Engineer: This site on the N-terminal domain of the gliding motility-associated protein GldM mixes aromatic and aliphatic side chains with lysines. How does a 67-residue minibinder cover the greasy parts while accommodating the charges?

Target: MKKLFFLFAIIATLTSCQKTKDDLAVDFIKKSLRLMNNAGEEATIVSYGPLVPAQLKFEETEKGMQLKDEIDKINKEVSEDLKFLKQWAGIANIETDLDKVQSKIKLAHQLEDSLQAESLHFTYDTSMVMKPVVIKRNEGGIQITDTAYYFFDKTVTQLKGIKGKKNGTYQYFDFKTTYQRLTAPK

Starting binder: MSERRRALLRAALELFFKAQELAERMSGRDSDSDSDSDSDSDSESDIEELLESAFSKIYNVIFSDDD

Predicted starting complex, target first:
Amino acid sequence: MKKLFFLFAIIATLTSCQKTKDDLAVDFIKKSLRLMNNAGEEATIVSYGPLVPAQLKFEETEKGMQLKDEIDKINKEVSEDLKFLKQWAGIANIETDLDKVQSKIKLAHQLEDSLQAESLHFTYDTSMVMKPVVIKRNEGGIQITDTAYYFFDKTVTQLKGIKGKKNGTYQYFDFKTTYQRLTAPK
Amino acid sequence: MSERRRALLRAALELFFKAQELAERMSGRDSDSDSDSDSDSDSESDIEELLESAFSKIYNVIFSDDD
Repeated sequence: MKKLFFLFAIIATLTSCQKTKDDLAVDFIKKSLRLMNNAGEEATIVSYGPLVPAQLKFEETEKGMQLKDEIDKINKEVSEDLKFLKQWAGIANIETDLDKVQSKIKLAHQLEDSLQAESLHFTYDTSMVMKPVVIKRNEGGIQITDTAYYFFDKTVTQLKGIKGKKNGTYQYFDFKTTYQRLTAPK
Repeated sequence: MSERRRALLRAALELFFKAQELAERMSGRDSDSDSDSDSDSDSESDIEELLESAFSKIYNVIFSDDD
């Protein structure tokens, strides 16, 4: 019985010597960070999340971020314009300038409706899997702790993209789509 | 993104795609049962190292400050 138990343990370890998808993802992440550290980055892994089916929002894509940034820019302009016009409301006729502001508000609403429509119809490769990793690194003397999301195909043989924090928001970069944008005619 | 950063990102993605394609073709053959040779291991290790180096450059361009 004990020899049979040891034989089953040996067979189980031989079977587990075949790397899981999670092991493959961890191996890639560790190697990628080692190469970054050799280039002078000070990056350490704090923890891993589970390997899960990919989840993406349109707002996290490059196109979604561009649309959101345009909306935010218009809303900021409206706020500044209204503040300026309030200073002059009792002194000058500002009706034409208010009409221009109302046109900007209408445009922002149209862009928000477009963002919502694109979000509802947004599709991505749902066969992808993602591996979260919490990374602590030093940028310019400041310690930064962020989660990076590595996106693989379902067998974890190809890295498809990465999601990380840039300018305070999470952004997904799909490598193929990004390359196509960089090589597309103007 | 600056013109220089766009060019670096484009080049790094090209290298990444080529390295990933080569790595997939080598690992997806009958060589998985014959992968006991150090010379074959060195060749696949070199391609994998290029793949990870290209990724490191992609990551740095995308997520580091533009300044």

Analyst: It brings two helices against the site. Every structure here is a model, so read each effect on binding as a prediction, with no measurement behind it.

Engineer: Which direction does binding move with S31A in the binder?

Analyst: Nowhere; the prediction stays flat. Neither serine nor alanine at this helix 1 position keeps steady contact with the target. The starting design remains the incumbent.

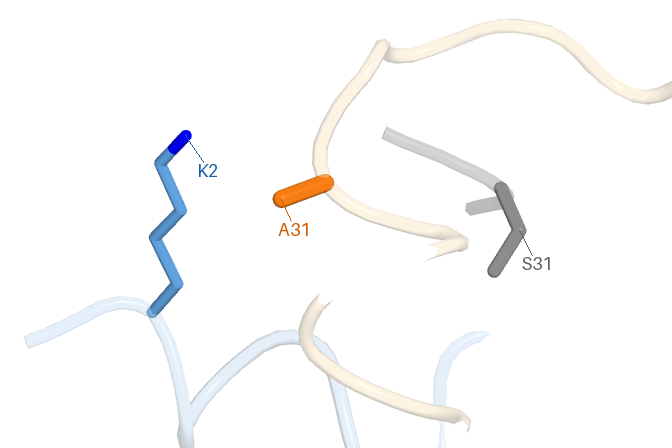
S31A near target K2, with the old binder laid onto the new pose, the old side chain gray, the new one orange and the target blue. Throughout, dashed lines are the polar contacts of just the one model drawn; the text follows the consensus of the predictions, so the two can differ.

Engineer: Is the E48N, F55Y variant worth synthesizing for tighter binding?

Analyst: No, it is predicted to bind far worse, with no reliable placement. In the incumbent's helix 2, E48 forms a salt bridge with target K31, and F55 nestles among target F28, S32, Y150, L159, I162 and F175. Losing the charge or burying a hydroxyl could each be costly.

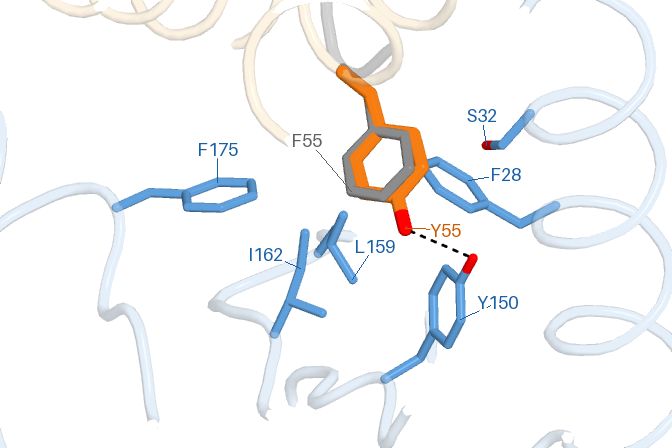
F55Y among target F28, Y150, L159, I162 and F175.

Engineer: Is binding gained or reduced with L13M, E14W and F16V?

Analyst: Sharply reduced in the model, which settles on no clear arrangement. These helix 1 residues normally cover target L159, F175, T178 and Y179. Valine might leave a gap or tryptophan might crowd its neighbors, but no mutation can be singled out.

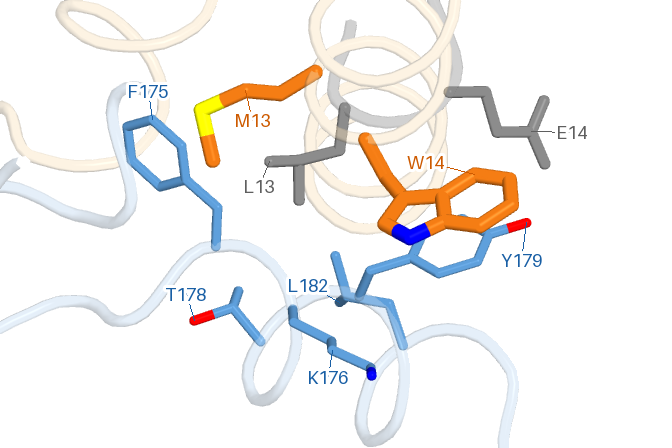
L13M and E14W by target F175, T178 and Y179, with the variant laid onto the earlier pose.

Engineer: Which way does S56V move binding?

Analyst: Strongly upward, as predicted. Serine on helix 2 only grazes target L35 and M36, whereas valine rests against both and against target S32, probably filling a hydrophobic gap. Binder E52 also trades target L35 for F28 and a hydrogen bond to the S32 backbone. This becomes the incumbent.

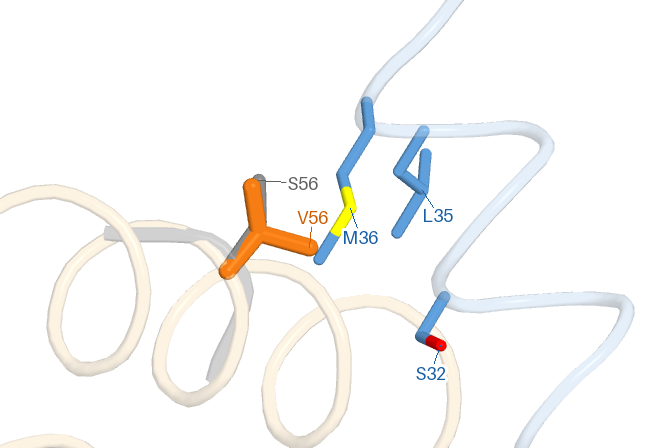
S56V beside target S32, L35 and M36.

Engineer: Is L9V worth making?

Analyst: No, expect much weaker binding. L9 on helix 1 leans on target L182, and the variant has no dependable pose. Valine is shorter and less suited to helices, and either could matter.

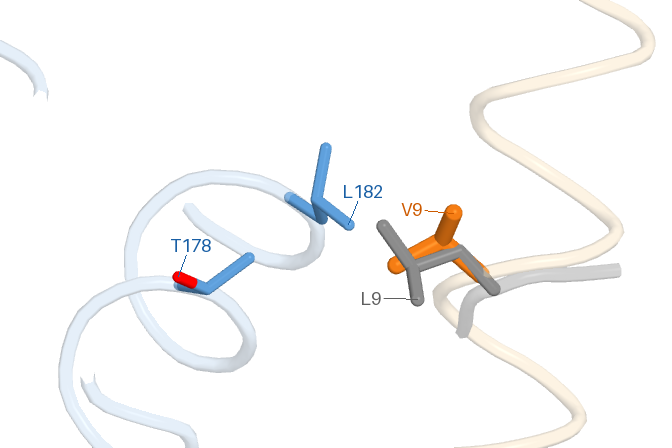
L9V near target T178 and L182.

Engineer: Does F63Y gain or lose binding?

Analyst: It loses, according to the prediction. F63 on helix 2 lies against target I162, G164, K166 and F173. Tyrosine hydrogen-bonds to the G164 backbone and touches K165, but leaves I162 and F173. The new bond apparently cannot repay that hydrophobic packing.

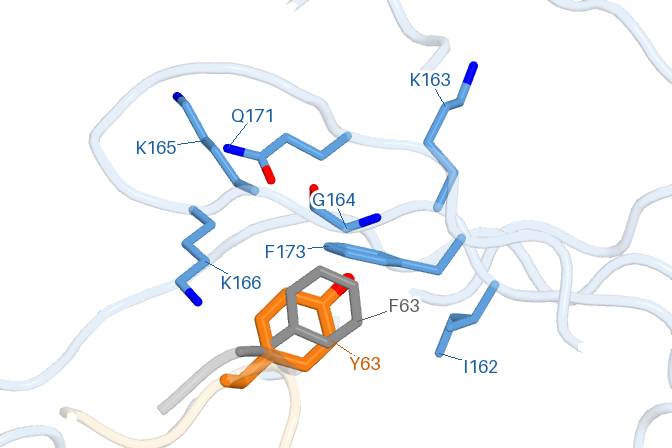
F63Y with target I162, G164, K165, K166 and F173.

Engineer: Where does binding go with I62W?

Analyst: Steeply downward in the model. Like isoleucine, tryptophan on helix 2 touches target F173 and keeps a backbone hydrogen bond to target K166. However, F173 now meets binder L9, L13 and I58 and loses binder F63, suggesting that the bulky ring disturbs the local fit.

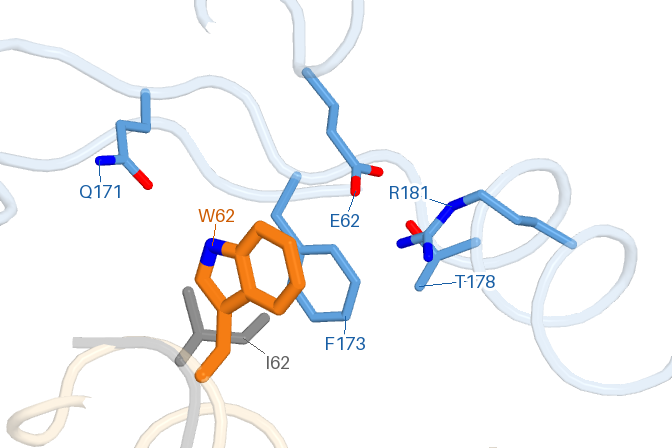
I62W near target Q171, F173 and T178.

Engineer: Would L13M, L51D and V56A together merit synthesis?

Analyst: No, predicted binding is far worse, and the placement is uncertain. On helix 2, aspartate puts a charge where L51 meets target F28, and alanine trims the valine that covers target L35 and M36. Both are plausible culprits, though L13M on helix 1 may contribute.

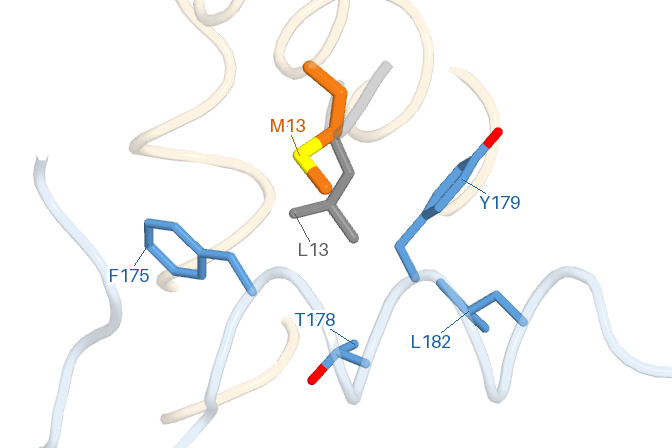
L13M by target F175, T178 and Y179, with the variant laid onto the earlier pose.

Engineer: Is binding gained or reduced with E49D?

Analyst: Neither; it is predicted to be about the same. Glutamate on helix 2 skims target L35, while aspartate forms a salt bridge with target K31. Water may compete for that pair, leaving little benefit. The incumbent keeps E49.

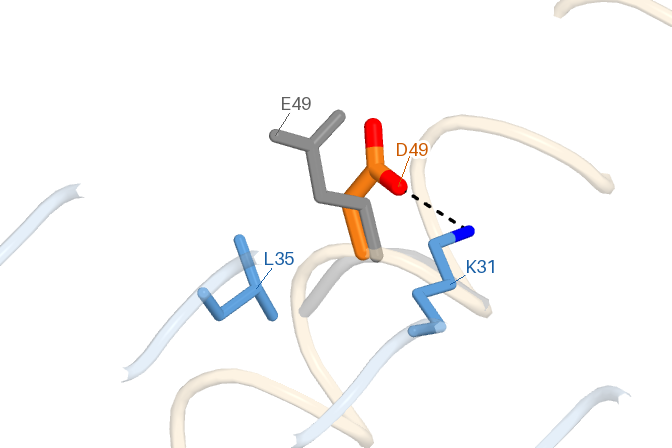
E49D beside target K31 and L35.

Engineer: Which direction do I62V and D67N take binding?

Analyst: Downward, by prediction. Valine keeps the contacts with target F173 and K166, and the binder's terminal residue 67 has no lasting contact either way. The contacts don't explain the loss, although a smaller side chain might cover F173 less well.

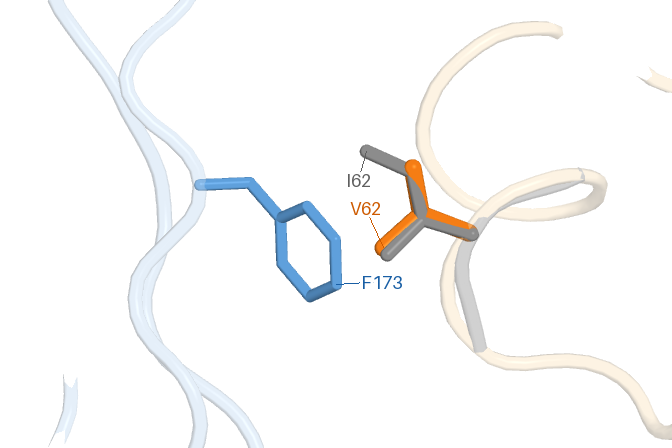
I62V against target F173.

Engineer: Is the R10K, E52L variant worth synthesizing?

Analyst: Yes, likely worth it, since predicted binding improves. Lysine on helix 1 retains arginine's contacts with target Y179 and T183. Leucine on helix 2 gives up the hydrogen bond to target S32 but nestles against F28, K31 and S32. An aromatic ring and a lysine's carbon stem plausibly suit leucine, though the credit is shared. Both mutations enter the incumbent.

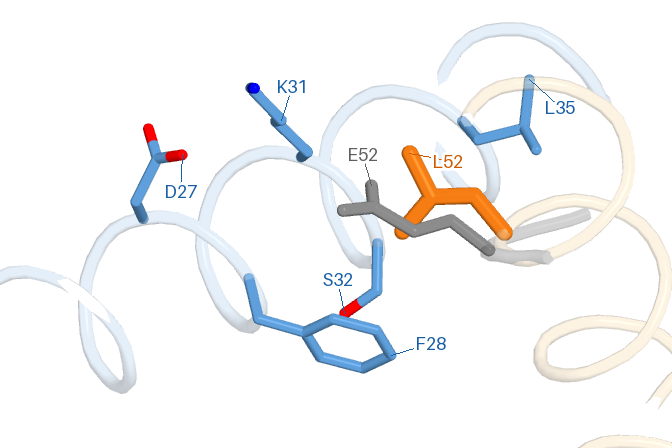
E52L with target F28, K31 and S32.

Engineer: Does binding rise or fall with F63T?

Analyst: It is expected to fall. Threonine merely brushes target K166, abandoning the phenyl ring's contacts with I162, G164, K165 and F173. Binder S64 gains a backbone hydrogen bond to K166, apparently too little compensation. As with tyrosine, leaving I162 and F173 seems costly.

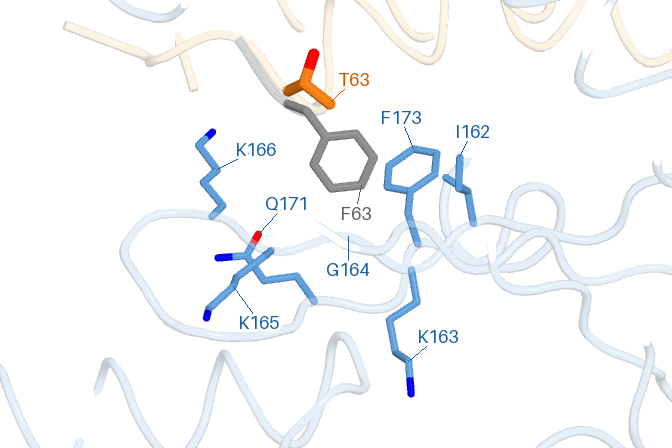
F63T with target I162, G164, K166 and F173.

Engineer: Which way does binding move with F55K?

Analyst: Far downward in the prediction, with no trustworthy pose. Lysine replaces the ring that joins target F28, Y150, L159, I162 and F175, presumably forcing a charge into a hydrophobic pocket. The earlier tyrosine variant also puts a polar group here.

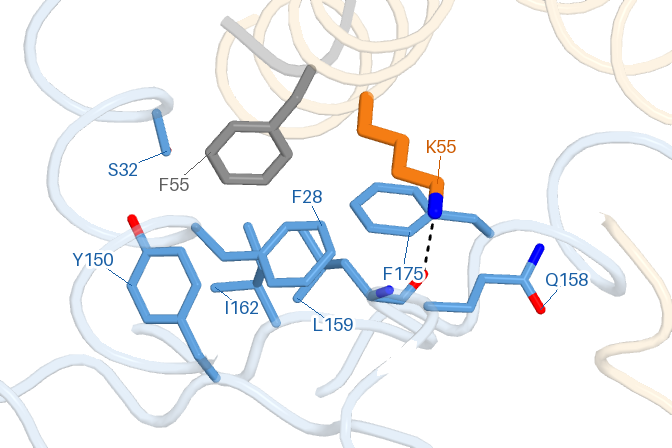
F55K among target F28, Y150, L159, I162 and F175.

Engineer: Are K10V, E24V and I62L worth making together?

Analyst: Yes, they are predicted to bind better. On helix 1, V10 trades target Y179 for L182 while keeping T183, and V24 replaces a hydrogen bond to target Q158 with packing. Binder R6 gains a hydrogen bond to the L182 backbone. L62 keeps isoleucine's contacts. Better nonpolar fit may explain the gain, but no mutation is isolated. All three join the incumbent.

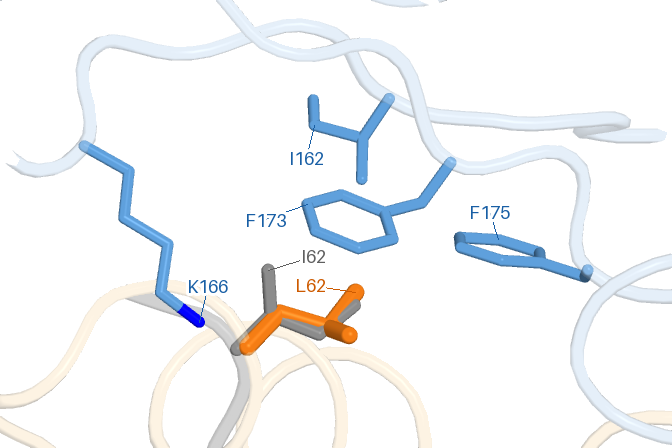
I62L near target I162, K166, F173 and F175.

Engineer: Is binding gained or reduced with L13F?

Analyst: Neither, as modeled. Phenylalanine on helix 1 adds target T178 and L182 to leucine's F175 and Y179, while binder F17 loses target K176. The ring seems to fit without offering an advantage, so L13 stays.

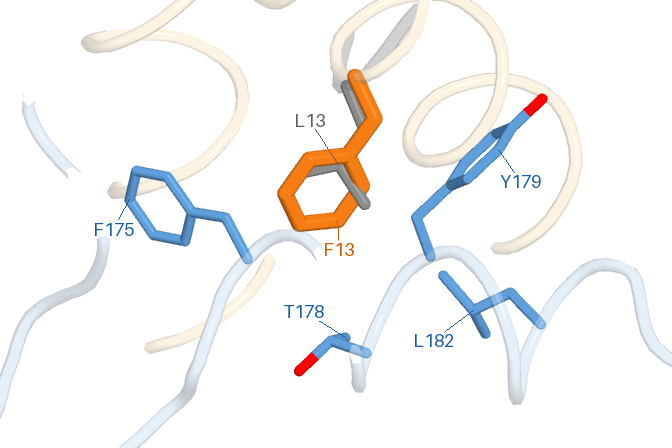
L13F against target F175, T178, Y179 and L182.

Engineer: Where does binding go with V10I, L13F and D36A?

Analyst: Nowhere much, the model suggests. I10 touches target L182 and T183 just as valine does, F13 repeats its wider reach, and binder loop position 36 makes no stable contact. Extra bulk on this face appears to buy nothing, and the incumbent stands.

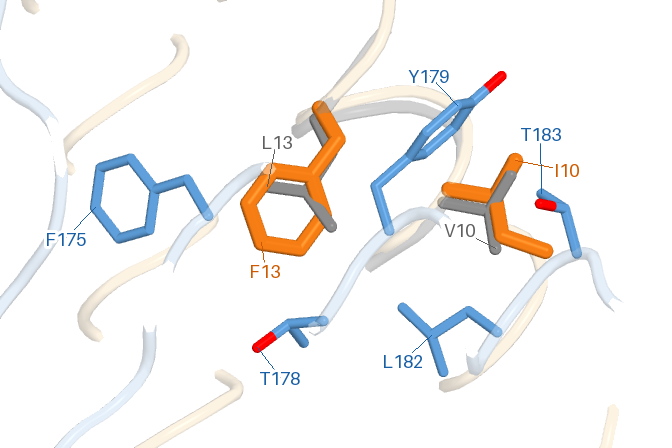
L13F and V10I by target F175, Y179, L182 and T183.

Engineer: Which design comes out best overall?

Analyst: The one from round 14, carrying R10V, E24V, E52L, S56V and I62L. Its modeled interface is confident, and its predicted binding is far better than the start's.

Final binder: MSERRRALLVAALELFFKAQELAVRMSGRDSDSDSDSDSDSDSESDIEELLLSAFVKIYNVLFSDDD

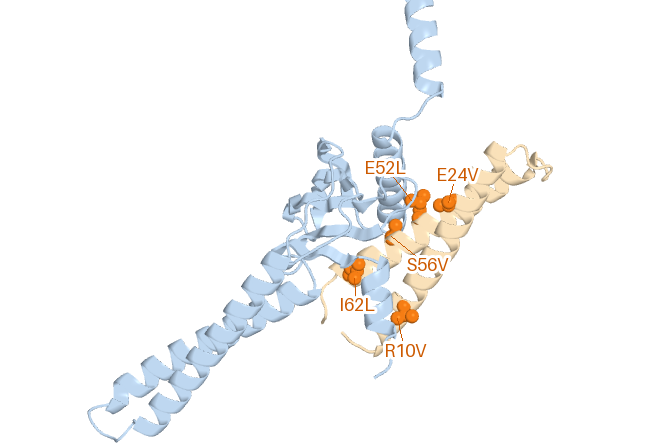
The final complex, with the target pale blue, the binder pale orange and side chains that differ from the start as orange spheres.

Engineer: So what does this target want from a binder?

Analyst: The predictions favor closely fitted hydrophobic side chains on both helices. On binder helix 2, keep F55 in the aromatic pocket, F63 against target I162 and F173, and valine at 56 against target L35 and M36. Leucines at 51, 52 and 62 suit target F28 and F173, although their individual contributions are unresolved, and E48 pairs with target K31.

On binder helix 1, they favor L9 against target L182, leucine or phenylalanine at 13, and F16 and F17 over target F175, with valines at 10 and 24 as part of a favorable combination.

Avoid charge in the pocket at binder position 55, tryptophan at 62, valine at 9, and tyrosine or threonine at 63. An added hydrogen bond or salt bridge does not by itself promise better predicted binding, particularly when it costs hydrophobic packing.